Minibinder design against a fungal beta-glucosidase

A phenylalanine on a target strand, with charged residues nearby, marks this site on a beta-glucosidase from leotiomyceta. All structures and binding outcomes here are computed predictions, and none has been measured.

Target sequence: MNITPRYEFGFGLSYTAFELGNGGKVEASSLSNNSLSAKPNPDVKVEVGGHPELWEDVAIVTARVSNVGKVAGHTVPQLYVSFPSSTPRGTPIRVLRGFERVYLAAGETAEVSFRLKRRDVSYWDSDDQAWVVPEGVFTFNVGFSSRDLRGQGELKLR

Starting binder, 72 residues: MKKYRVFFETEKGKKSSTIIEAEEIDLDNVDSIFEAVQKWAEENGLSDDEESKFANPNYIKGIDEISEEELQ

At the start, binder V30, I33, F34 and I60 pack around that phenylalanine, target F99. Binder R5 and F7 lie against target W55, while binder D64 and E70 form salt bridges with target R119. Each round mutates the working design, the best binder so far, and is compared with it.

1. With F7L, I33T and P57H, predicted affinity falls sharply. Binder F7 packs on target W55 and K117, I33 on target F99, and P57 on target R101. The variant cannot be placed reliably. A lost aromatic ring and more polar side chains could each weaken packing, but their effects cannot be separated.

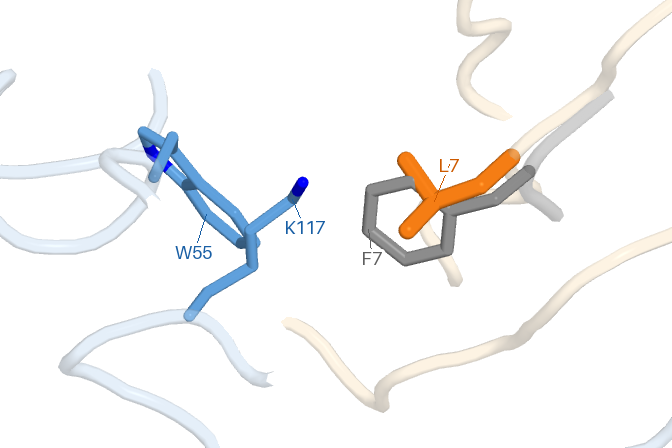
F7L near target W55 and K117, with the old side chain gray, the new one orange and target residues blue. These views use one predicted model apiece and draw its polar contacts as dashes; some don't hold up in repeat predictions, and the text doesn't count them.

2. V30L, F34I and E69K together are predicted to be deleterious. Binder V30 and F34, in the first helix, share target V76 and F99, while E69 only grazes target W124. No dependable pose emerges. Both helix positions stay hydrophobic, so shape may matter, although the charge reversal could also contribute.

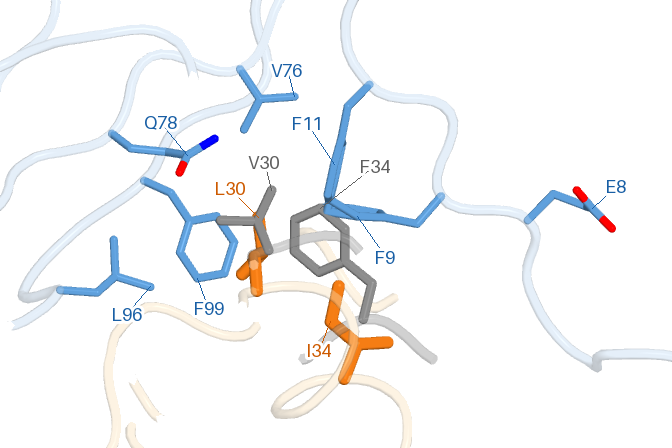
V30L and F34I with target V76, Q78 and F99.

3. S47A is predicted to be neutral and is not kept. Neither serine nor alanine in this binder loop has a steady target contact, so the hydroxyl appears dispensable. A new hydrogen bond from binder E70 to target W131 brings no evident benefit.

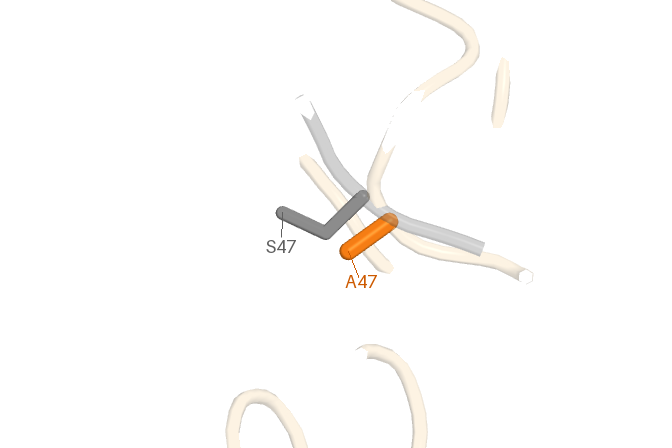
S47A, with no target residue close enough to show.

4. K61L lowers predicted affinity. Binder K61, in the third strand, pairs its backbone with target F99 and forms a salt bridge with target E100. Leucine could keep the backbone bond but has no charge, which may explain why the pose becomes uncertain.

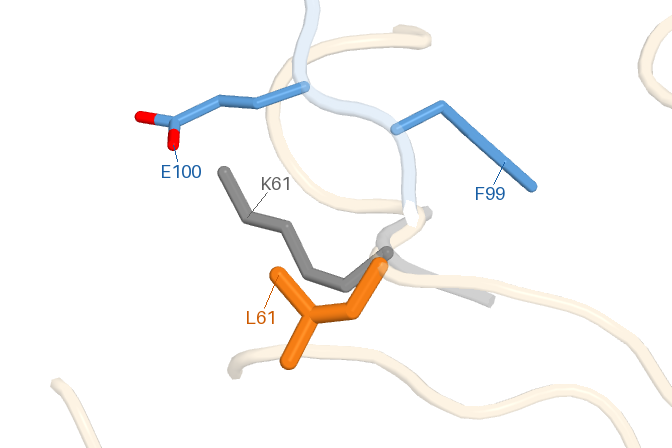
K61L, overlaid on the earlier pose, beside target F99 and E100.

5. D28V is predicted to be strongly deleterious. The binder's loop aspartate rests against target S146, and the valine variant has no reliable placement. A branched, nonpolar side chain may suit this polar spot poorly or distort the loop.

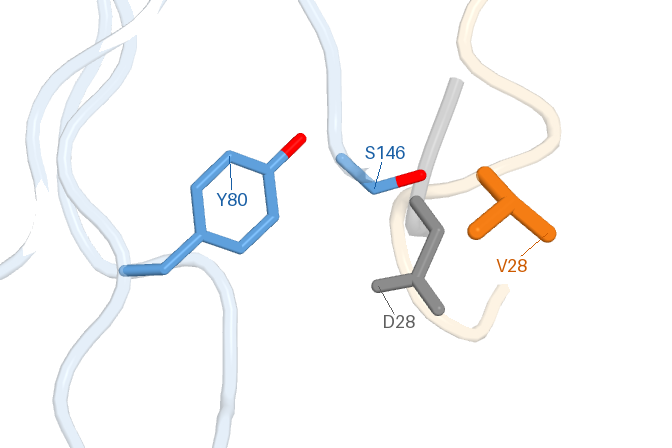
D28V, overlaid on the earlier pose, near target Y80 and S146.

6. Predicted affinity drops steeply with K61E. Glutamate replaces the lysine that pairs with target E100, and the model finds no convincing pose. Leucine only removes the attraction, whereas glutamate would add repulsion, a plausible reason for the larger loss.

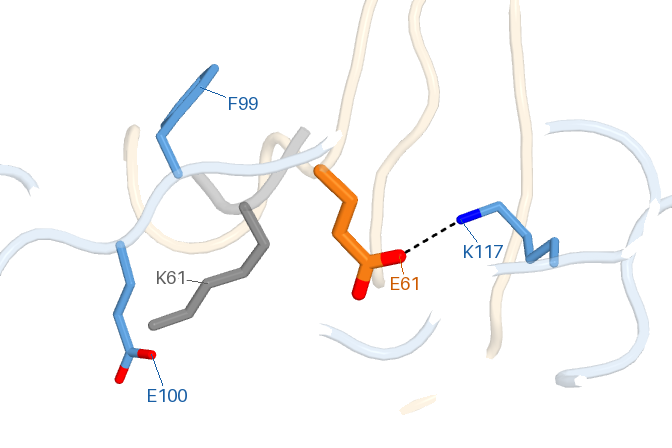
K61E with target F99, E100 and K117.

7. V30F makes predicted affinity fall. Binder V30 nestles against target V76, Q78 and F99, and with phenylalanine the binding geometry is unresolved. The ring is probably too bulky, consistent with the loss when leucine occupies this position in round 2.

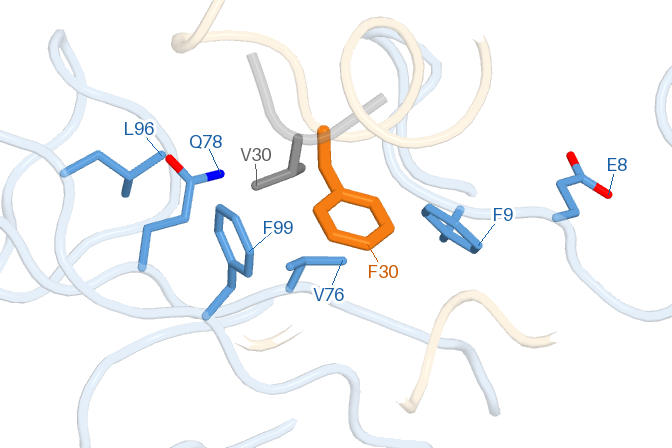
V30F among target V76, Q78 and F99.

8. L71K leaves predicted affinity about unchanged and is set aside. Near the binder's C-terminus, leucine brushes target V48 and G49, while lysine finds no lasting partner. Added contacts from binder E69 to target W124 and binder D64 to target R119 yield no net gain.

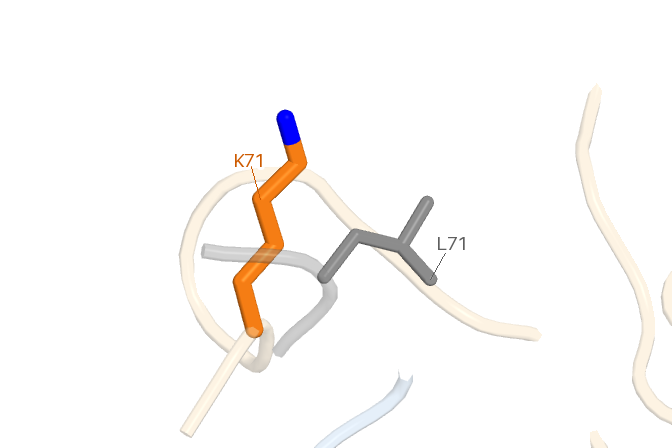
L71K, with the old binder overlaid on the new pose and no target residue near enough to show.

9. With G62S, predicted affinity rises sharply, and the variant becomes the working design. Glycine in the binder's third strand skims target F99; serine also reaches target R97, G98 and K117, though only lightly. Binder D64 gains a salt bridge with target K117. Serine favors strand geometry more than glycine does, so it may steady this segment and position its neighbors.

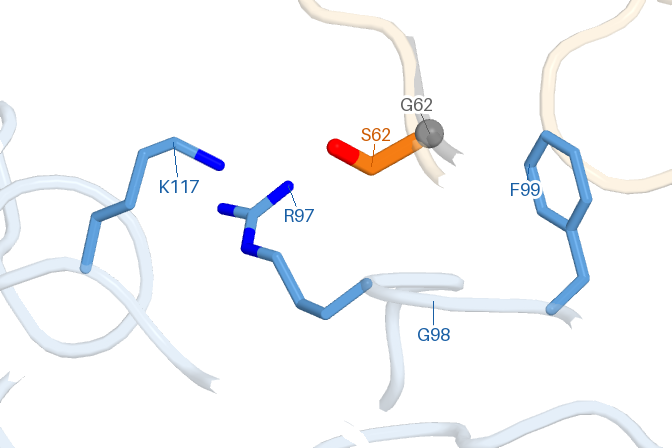
G62S beside target R97, G98, F99 and K117.

10. The combination F34D, P57Q and D64E is predicted to be highly deleterious. In the working design, binder F34 packs on target F9, V76 and F99, P57 on target Y7, F9 and R101, and D64 bridges to target K117 and R119. The variant lacks a trustworthy pose. An acid in the hydrophobic patch is a likely cause, though none of these mutations is tested alone.

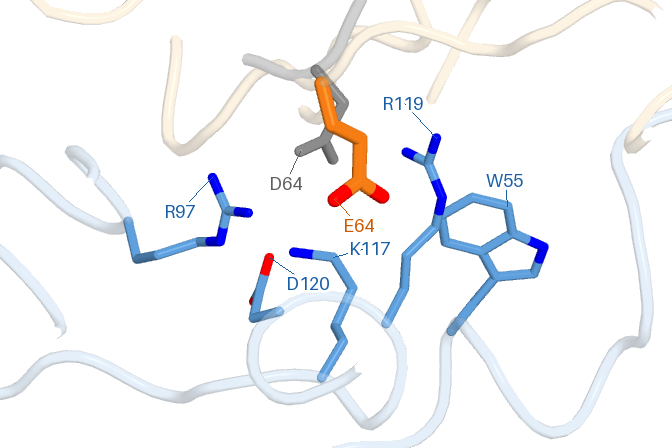
D64E near target K117, R119 and D120.

11. D28E, N56H and S62L bring a large fall in predicted affinity. The original residues make only glancing contacts: binder D28 with target Y80, L96 and S146, N56 with target Y7, and S62 around target G98. The new arrangement is indeterminate. Every replacement is larger, so crowding is possible, particularly where leucine meets the target strand.

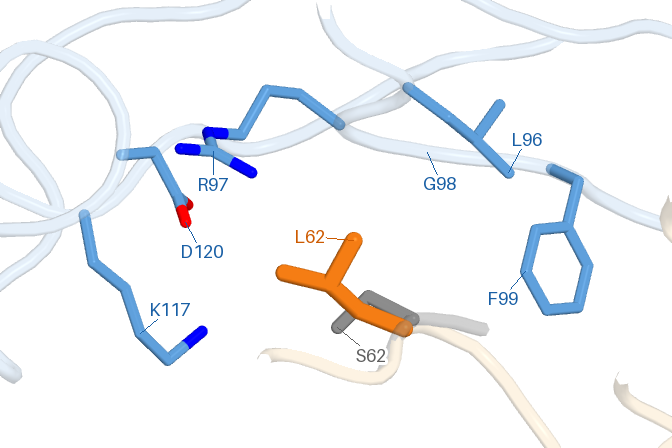
S62L near target R97, G98, F99 and K117.

12. Under R5F, I60R and I66N, predicted affinity falls far below that of the working design. Binder R5 packs on target W55, I60 packs on target F99, and I66 just reaches target R119. No pose is well supported. Arginine at 60 would bring charge to a hydrophobic contact, but the other mutations may share the blame.

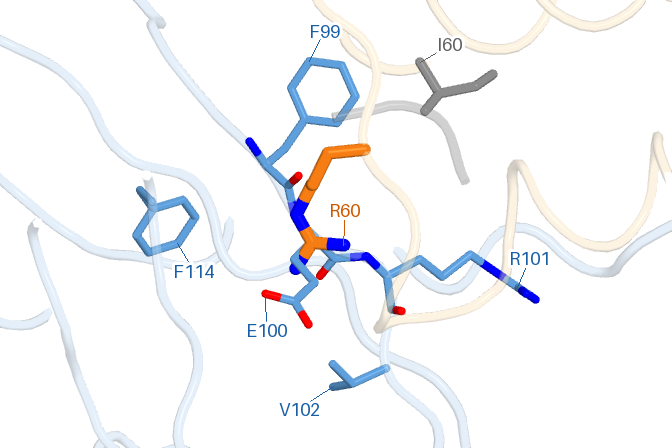
I60R, overlaid on the earlier pose, near target F99, E100 and R101.

13. E42K is neutral for predicted binding and is not retained. This position in the binder's first helix has no persistent target contact with either charge. Contacts appear elsewhere, including a hydrogen bond from binder N56 to target Y7, without shifting the outcome.

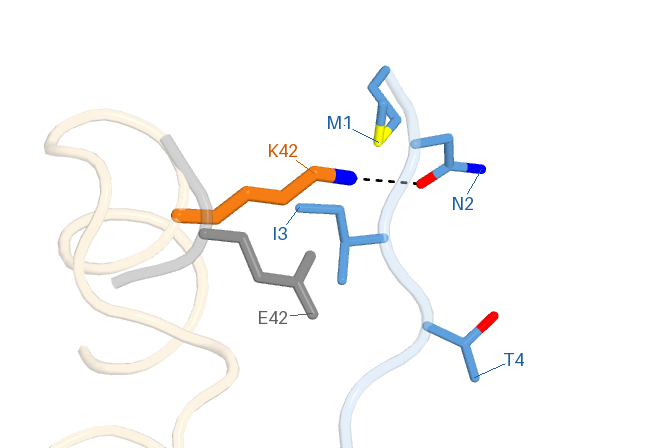
E42K with target M1, N2, I3 and T4.

14. Predicted affinity declines when E42K, I63S and E70D are combined. Binder position 42 stays unengaged, and serine at 63 loses a faint contact with target F99. Aspartate at 70 keeps the salt bridge to target R119 and engages target W55 and W131, but lacks the backbone bond to target G49. Binder V30 and F34 lose target V76, and F34 also loses target F99. Since E42K alone is neutral, the other mutations probably cost this central packing.

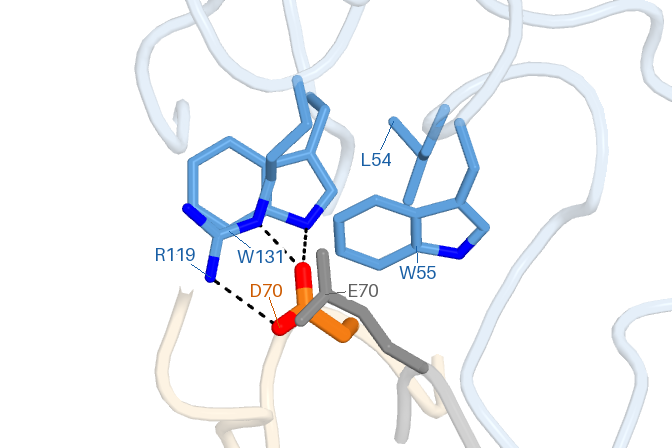
E70D, with the old binder overlaid on the new pose, near target W55, R119 and W131.

15. E11K, D28N and I60M are jointly predicted to be beneficial, and all enter the working design. Binder position 11 has no steady target contact before or after, and methionine at 60 packs on target F99 as isoleucine does. Asparagine at 28 turns a light touch into hydrogen bonding with the backbone of target R94 and L96. Its amide can donate to carbonyls, unlike aspartate or valine, making it a plausible but unisolated source of the gain.

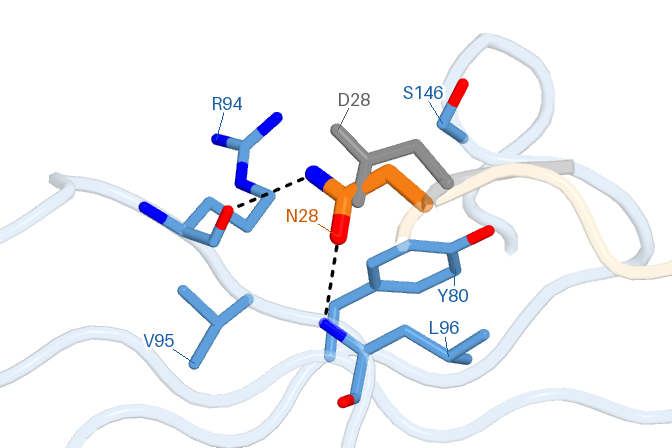
D28N beside target Y80, R94, L96 and S146.

16. Predicted affinity rises with K15R, which is carried forward. In the binder's second strand, both lysine and arginine form a salt bridge with target D57 and sit near the like charge of target R115. The unchanged contacts do not explain the gain, although arginine's guanidinium may grip the carboxylate better.

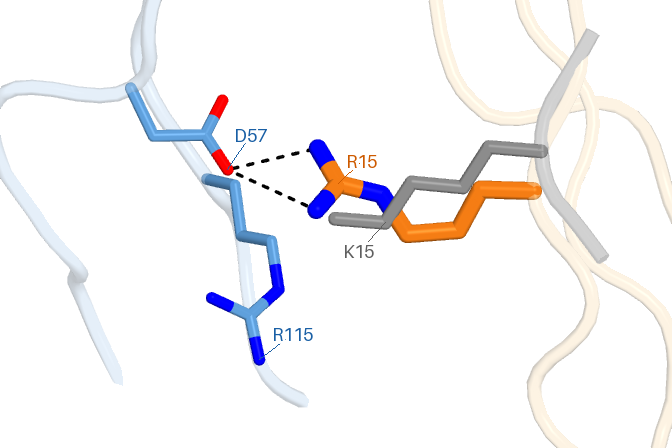
K15R with target D57 and R115.

17. D31P, E42T and N56E prove deleterious in the prediction. None of these binder positions has a steady target contact beforehand, and only the proline gains one, packing on target F11. Neighboring binder V30 loses target V76. Proline may shift the first helix, though the mutations are not separated.

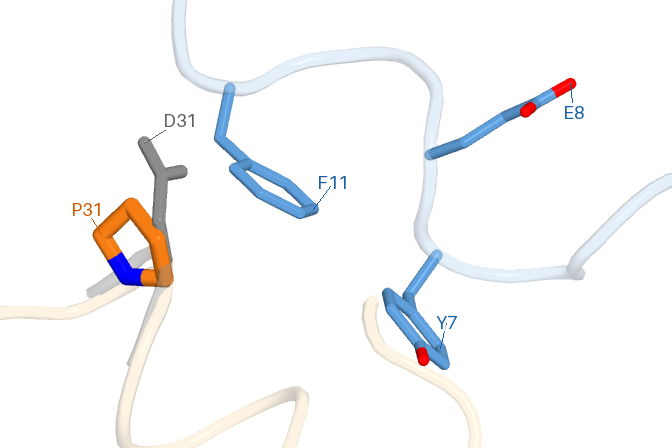
D31P near target Y7, E8 and F11.

The best design is that of round 16, carrying E11K, K15R, D28N, I60M and G62S. Its modelled interface is confident, and its predicted affinity is far above the start's.

Final sequence: MKKYRVFFETKKGKRSSTIIEAEEIDLNNVDSIFEAVQKWAEENGLSDDEESKFANPNYMKSIDEISEEELQ

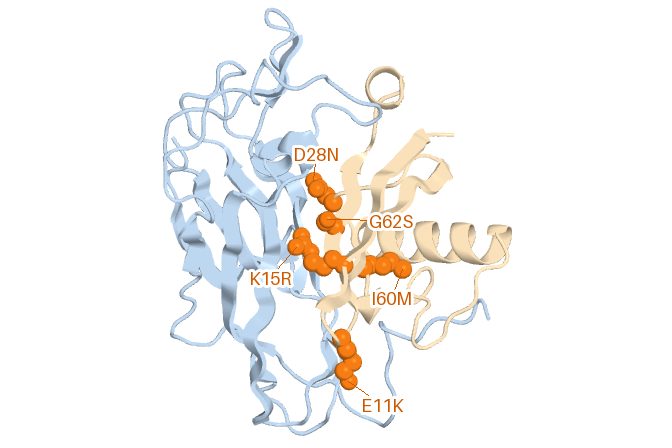
The final complex, with the target pale blue, the binder pale orange and side chains that differ from the start as orange spheres.

The predictions favor a close hydrophobic fit around target V76 and F99, supplied by binder V30, I33 and F34, with position 30 kept small. The binder's third strand does best with a positive residue at 61 facing target E100, a small serine at 62, and aspartate at 64 reaching target K117 and R119. Arginine is preferred at binder 15, opposite target D57, and an amide at binder 28 appears to suit the target's L96 backbone. Binder R5 and F7 on target W55, P57 and N58 on target R101, and E70 on target G49 and R119 persist, though none is varied alone.

The predictions argue against bulk at binder 30, valine at 28, and loss or reversal of charge at 61. More tentatively, they disfavor a large side chain at 62, charges beside target F99, and peripheral contacts gained at the expense of central packing.